Side-chain changes in a minibinder for a BLUF domain-containing protein

The target, a BLUF domain-containing protein from an unclassified Polynucleobacter: MALQTTHPSSGPVGDTELVSLSYVSELKQPLETLELMQLVDLAIARNISLNITGVLSCEGNRFCQIIEGPAAAIETLWSSIKNDQRHYNIFTLGTKKIKQRAFANWSMRLIDSKKMATFNPKLKNGD

The starting binder, 63 residues long: MEETIEEVKKKLQEYINAYEAIKKAMNKNDDEESDKELQKKKFDVTDKIYEYYKKLKKALAKQ

Predicted complex (target, then binder):
């Protein structure tokens, strides 16, 4: 049976739509500060290539990110995040359409948990 | 003049120690004005940690 190739459901809507995705998770092991900085460095490079911006916090084993970008890129990155073996209990706090980036100057920036909660109050409860 | 690996490691550790000290001070502090000052210092120290982490990574790659 031939695959249907005439359904362009992945059309320009995903490429032009700007979205924000937030999630919380638990690391299997705490990250030392240098390991956390290595993680941030790798995320910066990845996010530049995907036109993604965002912030993260890591306090103890609790890991949170808010990421912004084209819907298709965010969906692809989210799939990769869900498959990352370094964390578990991964819950998205929501994906929403946005008109303008909140973190346009940062491909990724480490912030503390208190600052993270100012962008999404639900992230404070996950602290 | 380029910093040695030893100098970079020392600076990096000093900023990590400062970061941890700021975290400890924020946990004890209930004053909103002082907490905002500590948050700014923590934010700035994080930039220094990242700066020296990148320097160390580059220096080790040249070995």
């Amino acid at each position: 049976m031939a695959l249907q190739t005439t359904h362009p459901s992945s059309g320009p809507v995903g490429d032009t739509e700007l979205v924000s995705l937030s999630y919380v998770s638990e690391l299997k092991q705490p990250l030392e500060t240098l390991e956390l900085m290595q993680l941030v460095d790798l995320a910066i490079a990845r996010n530049i290539s995907l036109n993604i911006t965002g912030v993260l916090s890591c306090e103890g084993n609790r890991f949170c990110q808010i990421i912004e970008g084209p819907a298709a890129a965010i969906e692809t990155l989210w799939s990769s995040i869900k498959n990352d073996q370094r964390h578990y209990n991964i819950f998205t706090l929501g994906t929403k359409k946005i008109k303008q980036r909140a973190f346009a100057n940062w491909s990724m920036r480490l912030i503390d948990s208190k600052k993270m909660a100012t962008f999404n109050p639900k992230l404070k409860n996950g602290d | 003049m380029e910093e040695t690996i030893e100098e970079v490691k020392k600076k990096l550790q000093e900023y990590i120690n400062a970061y941890e000290a700021i975290k400890k001070a924020m946990n004890k502090n209930d004053d909103e004005e002082s907490d905002k000052e500590l948050q700014k210092k923590k934010f700035d120290v994080t930039d220094k940690i990242y700066e020296y982490y990148k320097k160390l990574k580059k220096a080790l790659a040249k070995q």

The site on the target combines a helical face (Thr33, Leu34, Met37, Gln38, Val40, Asp41 and Ile44), Cys58 on a strand, and a loop region (Trp106 and Arg109 to Asp112). The binder meets it with two helices. Every structure and every verdict on binding here comes from computation, not measurement. Each step alters the best design so far and is compared with it. Changed residues are always the binder's, and the residues they touch are the target's.

Q: Step 1 puts methionine in place of Phe43 and glutamate in place of Ile49, both on the second helix. Phe43 rests against the target's Arg109 and Ile111, and Ile49 against Thr33 and Met37. What happens?

A: The result is a predicted loss, so the starting design stays. No reliable binding arrangement emerges. Giving up a flat ring and putting a charge beside greasy Met37 could each be costly.

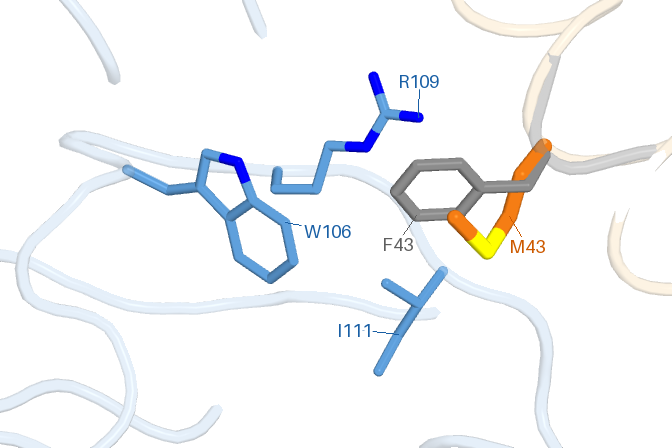
Methionine in place of Phe43, overlaid on the earlier pose near Trp106, Arg109 and Ile111, with the old side chain gray, the new one orange and target residues blue. These views use one predicted model apiece and draw its polar contacts as dashes; only those that persist from model to model count as bonds in the text.

Q: Step 2 tries glutamate in place of Asp35 and leucine in place of Lys57. These second-helix residues form salt bridges with the target's Lys114 and Asp41, respectively. How does it fare?

A: It brings a predicted loss and is dropped. The binder's placement becomes uncertain. Glutamate keeps its charge, but leucine cannot pair with Asp41, which may matter more.

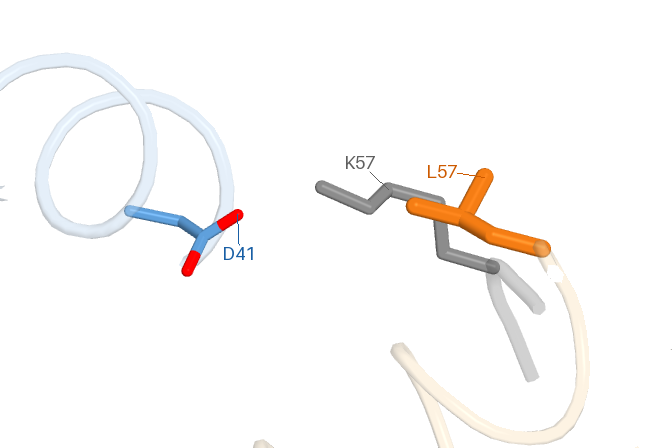
Leucine in place of Lys57, with the target's Asp41.

Q: Step 3 has glutamine in place of Ile16 and alanine in place of Phe43. From the first helix, Ile16 touches the target's Thr33 and Leu34, while Phe43 touches Arg109 and Ile111. Gain or loss?

A: A predicted loss, with no dependable model of the complex. Both changes remove nonpolar surface, probably loosening the fit at helix and loop alike. Neither is kept.

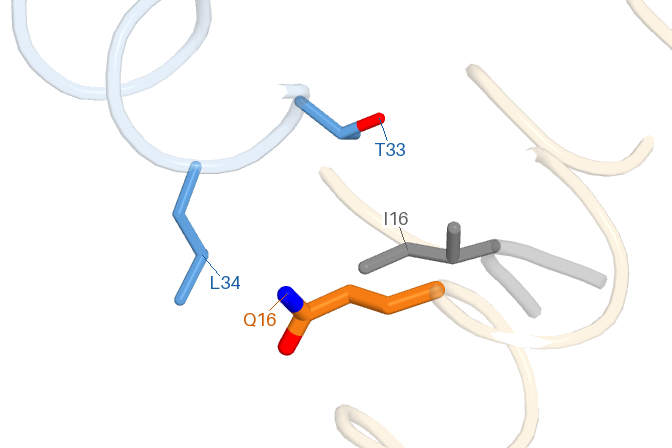
Glutamine in place of Ile16, with the target's Thr33 and Leu34.

Q: Step 4 puts leucine in place of Glu20, which only grazes the target's Thr33 from the first helix, and tryptophan in place of Tyr53, which lies on Met37, Gln38 and Asp41 from the second. What follows?

A: Another predicted loss leaves the starting design standing. The complex cannot be modelled with confidence. Tryptophan may be too bulky here, though leucine could share the blame.

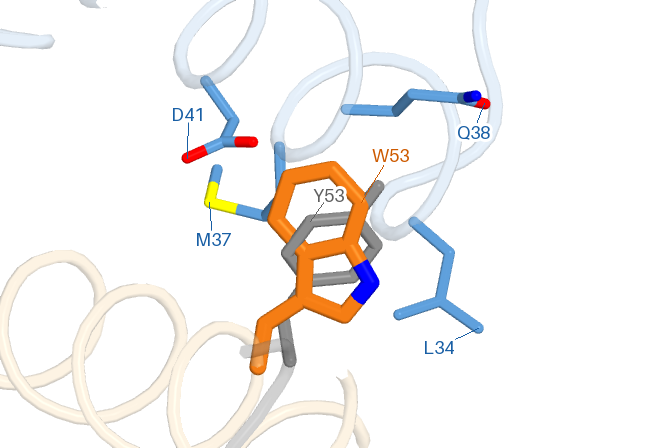
Tryptophan in place of Tyr53, with the target's Leu34, Met37, Gln38 and Asp41.

Q: Step 5 tries glutamate in place of Thr46 and leucine in place of Ala59, both on the second helix. Thr46 touches the target's Leu110, and Ala59 has no stable partner. What is the effect?

A: This is a predicted gain, and both changes carry forward. Glu46 forms a salt bridge with the target's Arg109, while Leu59 makes no lasting contact. The new charge pair is the likelier cause, though it is not tested alone. Elsewhere, the binder's Tyr19 reaches Met37 and its Lys54 pairs with Asp41. Its Asp35, Tyr50 and Tyr53 let go of Lys114, Ile44 and Met37, respectively.

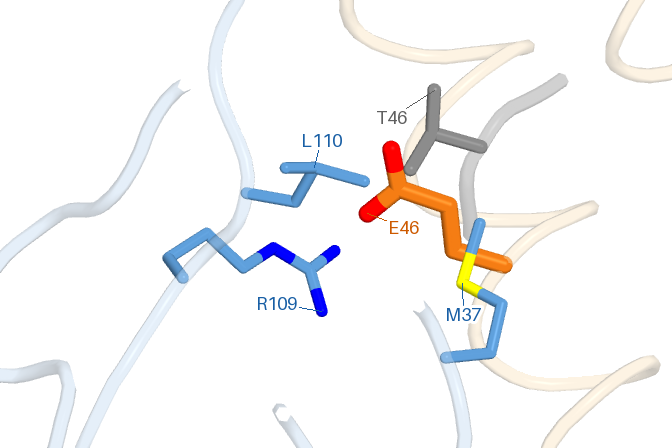
Glutamate in place of Thr46, with the target's Met37, Arg109 and Leu110.

Q: Step 6 has lysine in place of Ile49, which touches the target's Met37, and leucine in place of Tyr50, which covers Met37, Val40 and Asp41. How does this compare?

A: The predicted loss is large, and the step 5 design stays. No trustworthy pose is found. A charge and a smaller side chain probably both cover Met37 poorly.

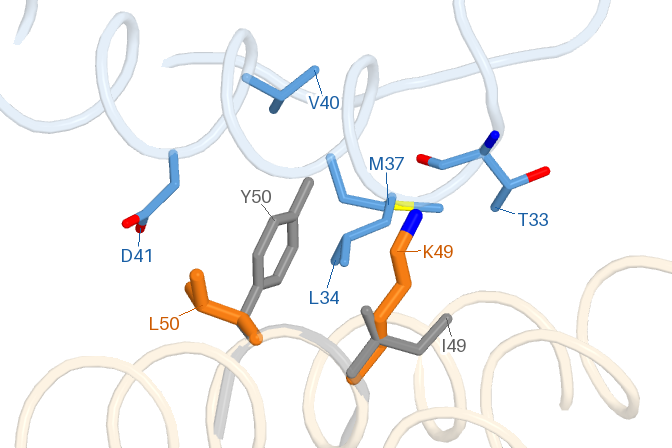
Lysine in place of Ile49 and leucine in place of Tyr50, overlaid on the earlier pose near the target's Thr33, Leu34, Met37, Val40 and Asp41.

Q: Step 7 puts glutamate in place of Asn29, a loop residue that brushes the target's Lys114, and phenylalanine in place of Tyr53, now touching Gln38 and Asp41. What happens?

A: A predicted gain makes this the best design so far. Glu29 has no steady partner, but Phe53 adds Leu34 and Met37 to the ring's contacts. Without a hydroxyl, the ring may settle more easily onto these nonpolar residues. The binder's Glu20 also settles against Thr33 and its Tyr50 regains Ile44, while its Lys54 leaves Asp41.

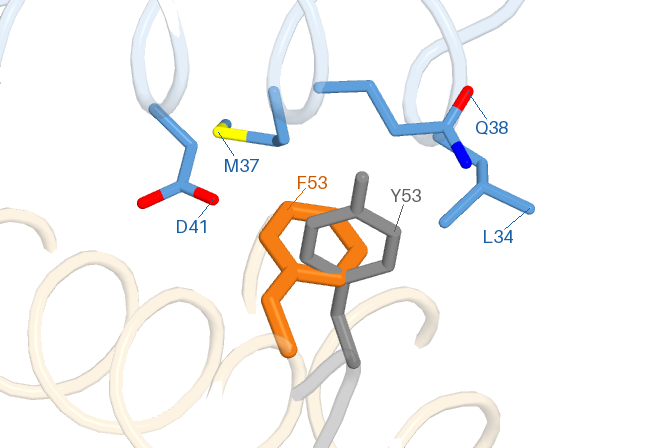
Phenylalanine in place of Tyr53, with the target's Leu34, Met37, Gln38 and Asp41.

Q: Step 8 tries histidine in place of Phe43 and methionine in place of Glu46. Phe43 now lies against the target's Trp106, Arg109 and Ile111, and Glu46 touches Met37 and pairs with Arg109. What results?

A: A large predicted loss rules it out. His43 touches Ile111 and Lys115 and hydrogen-bonds to the backbone of Asp112, while Met46 touches Leu110. Neither holds Arg109, and the binder's Tyr19 and Glu20 lose their packing on the target helix. These losses seem to outweigh the new contacts, including a restored salt bridge from the binder's Asp35 to Lys114.

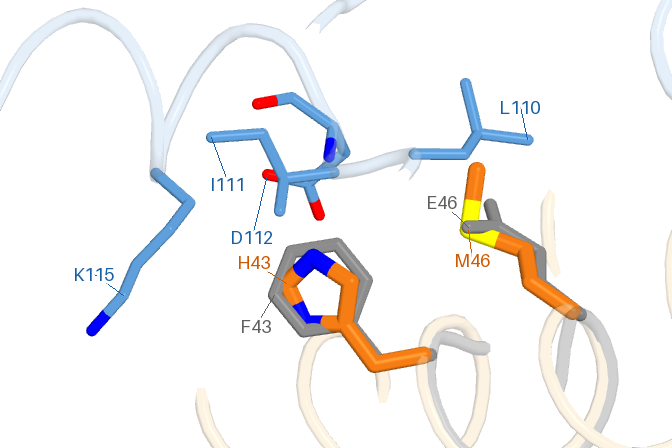
Histidine in place of Phe43 and methionine in place of Glu46, with the old binder overlaid on the new pose near the target's Leu110, Ile111, Asp112 and Lys115.

Q: Step 9 has methionine in place of Phe43, on the target's loop, and valine in place of Phe53, which spans Leu34, Met37, Gln38 and Asp41. How does it fare?

A: It is set aside as a predicted loss. Met43 keeps only Trp106, and Val53 only Gln38 and Asp41. Neither appears to cover as much as a ring, and the return of the binder's Lys54 to Asp41 does not compensate.

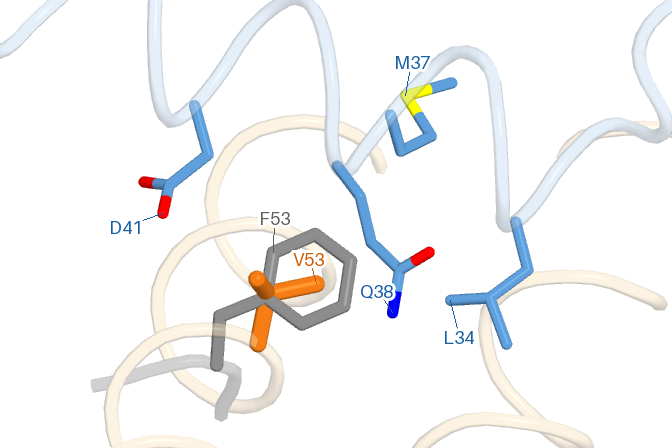
Valine in place of Phe53, with the target's Leu34, Met37, Gln38 and Asp41.

Q: Step 10 puts aspartate in place of Glu20, which packs against and hydrogen-bonds to the target's Thr33, and leucine in place of Tyr50, which spans Met37, Val40, Asp41 and Ile44. Gain or loss?

A: The pair gives a predicted loss and is not kept. Asp20 retains the hydrogen bond but not the packing. Leu50 misses Val40 and Ile44, and the binder's Phe53 slips off Met37. Leucine's shorter reach is the likelier problem.

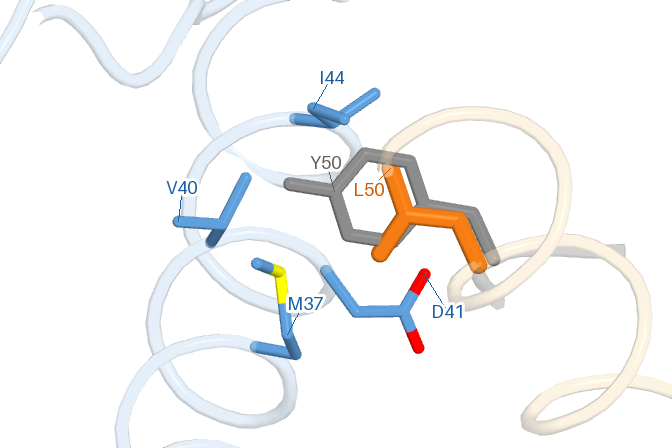
Leucine in place of Tyr50, with the target's Met37, Val40, Asp41 and Ile44.

Q: Step 11 tries aspartate in place of both Glu46, partner to the target's Arg109, and Tyr50, which covers the helix from Met37 to Ile44. What follows?

A: A large predicted loss follows, with no convincing pose, and both changes are dropped. Asp50 would bring a negative charge near the target's Asp41, and Asp46 may be too short to pair well with Arg109.

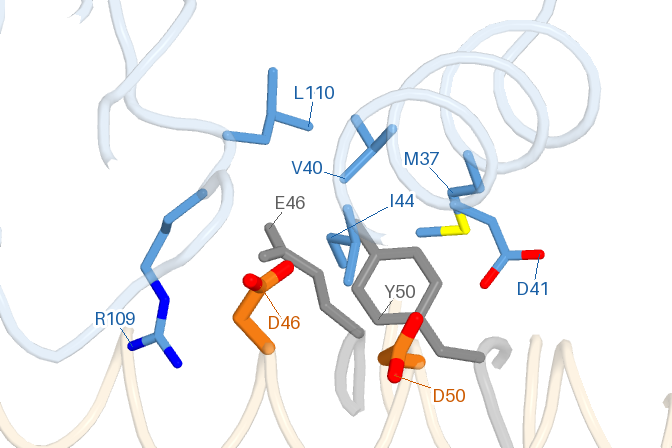
Aspartate in place of Glu46 and Tyr50, with the target's Met37, Val40, Asp41, Ile44, Arg109 and Leu110.

Q: Step 12 has aspartate in place of Glu20, on the target's Thr33, and histidine in place of Ile49, on Met37. What is the effect?

A: Again the predicted loss is large, so the step 7 design stays. The binder has no clear placement. A polar ring may be a poor partner for Met37.

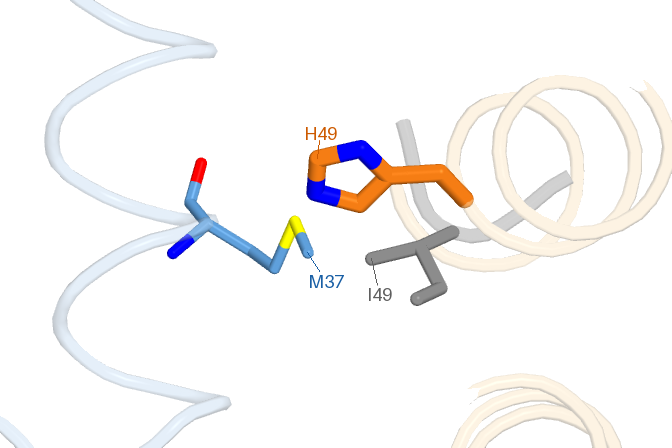
Histidine in place of Ile49, overlaid on the earlier pose near the target's Met37.

Q: Step 13 puts leucine in place of both Phe43, on the target's Trp106, Arg109 and Ile111, and Ile49, on Met37. How does this compare?

A: It is discarded as a large predicted loss, without a reliable pose. Both positions remain nonpolar, so shape probably matters at one or both.

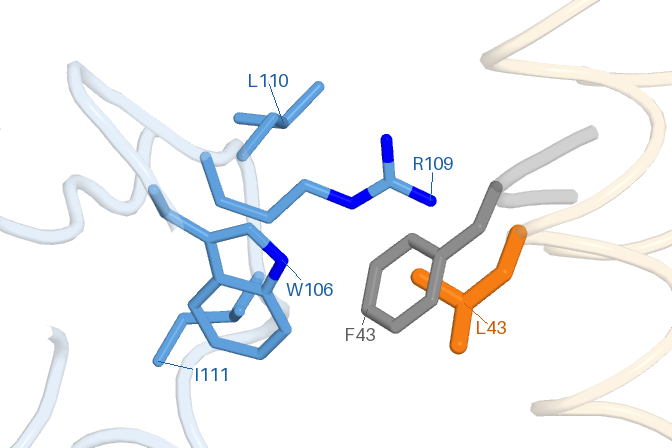
Leucine in place of Phe43, with the target's Trp106, Arg109, Leu110 and Ile111.

Q: Step 14 tries leucine in place of Lys23, a first-helix residue that skims the target's Cys58, and phenylalanine in place of Asp47, which forms a salt bridge with Arg109. What happens?

A: The outcome is a predicted loss, and neither change stays. The binder shifts, bringing its Leu23 to Leu110 and its Asn27 to Ile111 and Asp112, while Phe47 finds no steady partner. Its Ile16 leaves Leu34, and its Phe43 leaves Trp106 and Arg109. Removing the salt bridge may help unseat it.

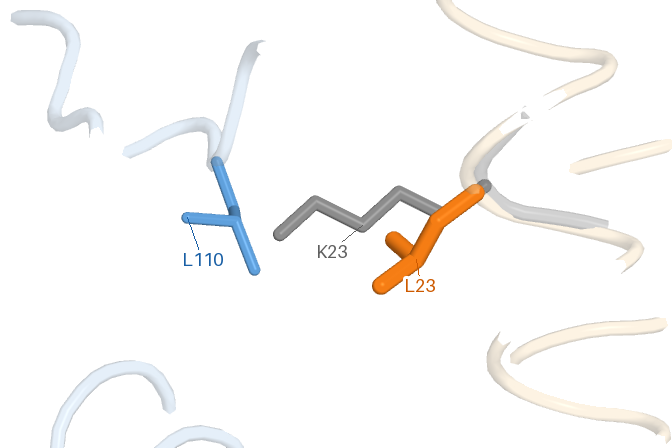
Leucine in place of Lys23, with the old binder overlaid on the new pose near the target's Leu110.

Q: Step 15 has phenylalanine in place of Tyr19, which touches the target's Thr33 and Met37 from the first helix, and lysine in place of Phe53, on Leu34, Met37, Gln38 and Asp41. What results?

A: The variant shows a large predicted loss and is dropped. Its pose is uncertain. Lysine could in principle pair with Asp41, but probably cannot replace the ring's cover of Leu34 and Met37.

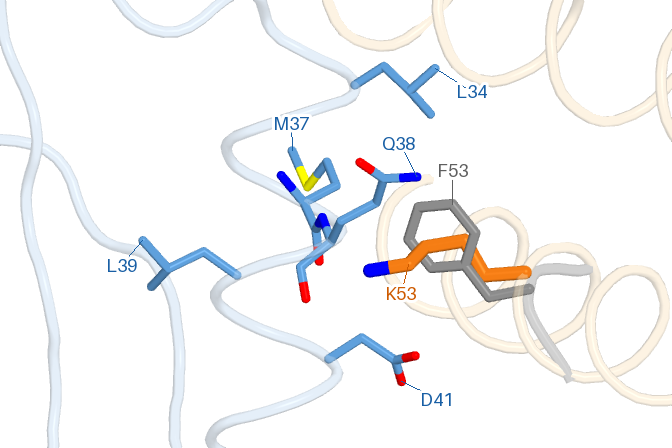
Lysine in place of Phe53, overlaid on the earlier pose near the target's Leu34, Met37, Gln38, Leu39 and Asp41.

Q: Step 16 puts tryptophan in place of Phe43, on the target's Trp106, Arg109 and Ile111, and histidine in place of Lys57, paired with Asp41. How does it fare?

A: With a large predicted loss, it too is rejected. The binder sits differently, with Trp43 touching only Arg109 and His57 lacking a steady partner. The bigger ring may not fit, and mostly neutral histidine is a weak substitute for lysine.

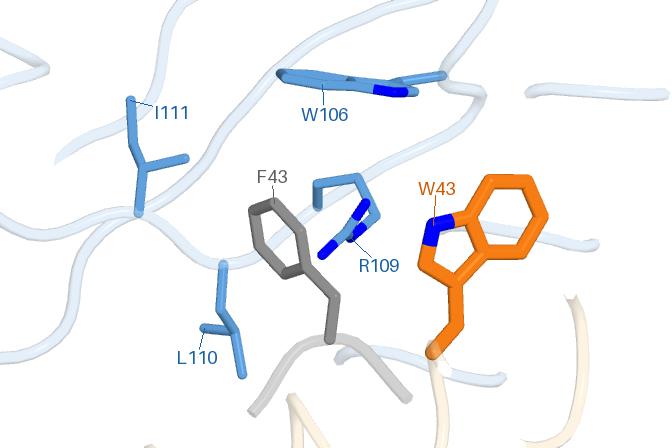
Tryptophan in place of Phe43, with the target's Trp106, Arg109, Leu110 and Ile111.

Q: Step 17 tries tyrosine in place of Phe43, on the same target loop, and valine in place of Ile49, on Met37. Gain or loss?

A: The predicted loss is large, and the step 7 design remains. With no dependable pose, contacts cannot show whether the added hydroxyl or the missing carbon is responsible.

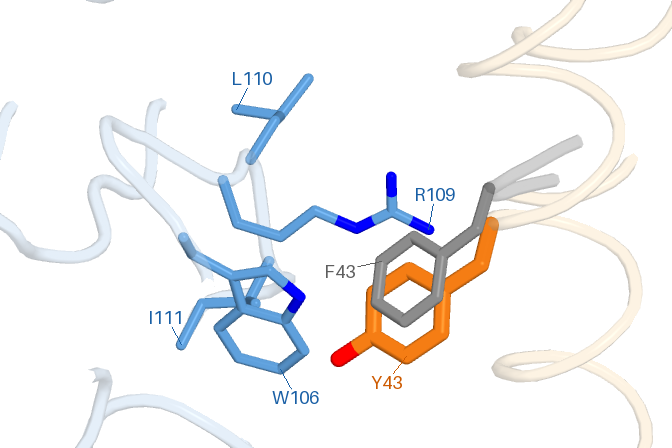
Tyrosine in place of Phe43, with the target's Trp106, Arg109, Leu110 and Ile111.

Q: Step 18 has phenylalanine in place of Tyr19, on the target's Thr33 and Met37, and aspartate in place of Glu20, which packs against and hydrogen-bonds to Thr33. What follows?

A: This pair yields a predicted gain and is kept. Phe19 holds Thr33 and Met37 and adds Leu110, while Asp20 preserves both interactions with Thr33. A ring without a hydroxyl may fit better between the target's helix and loop, though neither change is tested alone. Both appeared in earlier losses, which suggests their companion changes were the trouble there.

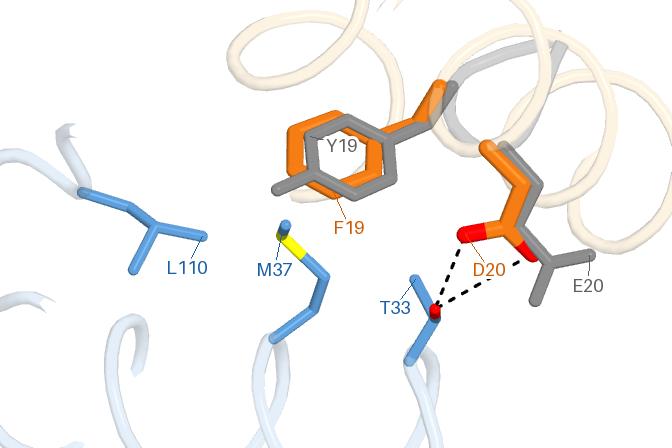
Phenylalanine in place of Tyr19 and aspartate in place of Glu20, with the target's Thr33, Met37 and Leu110.

The step 18 design is the best overall, with a confidently modelled interface and a large predicted gain over the start. It carries Phe19, Asp20, Glu29, Glu46, Phe53 and Leu59.

Its sequence: MEETIEEVKKKLQEYINAFDAIKKAMNKEDDEESDKELQKKKFDVEDKIYEYFKKLKKLLAKQ

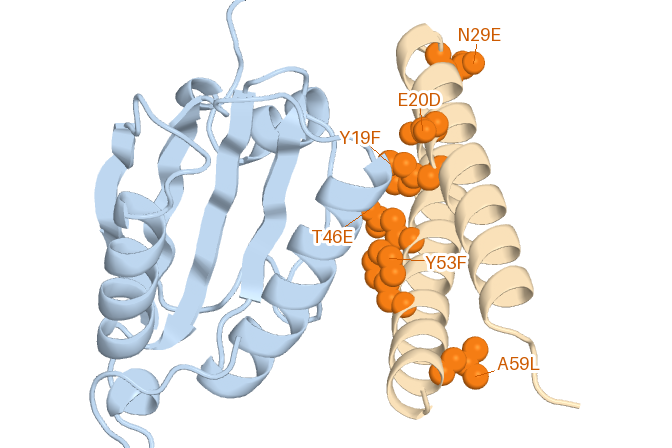
The whole final complex, with the target pale blue, the binder pale orange and side chains that differ from the start as orange spheres.

The predictions favor a nonpolar cover centered on the target's Met37, supplied by the binder's Phe19, Ile49, Tyr50 and Phe53. Tyr50 extends it to Val40 and Ile44, Phe53 and Ile16 to Leu34, and Phe19 to Leu110. Beside it, the binder's Asp20 hydrogen-bonds to Thr33. At the target's loop, they favor phenylalanine at binder position 43, against Trp106 and Arg109, and acidic side chains at 46 and 47 to pair with Arg109.

Because changes come in pairs, single-position lessons are inferences. Still, every variant replacing the binder's Phe43, Ile49 or Tyr50 is a predicted loss, even with close relatives at 43 and 49. The predictions also argue against tryptophan, valine or lysine at 53, and against removing the charges at 46 or 47.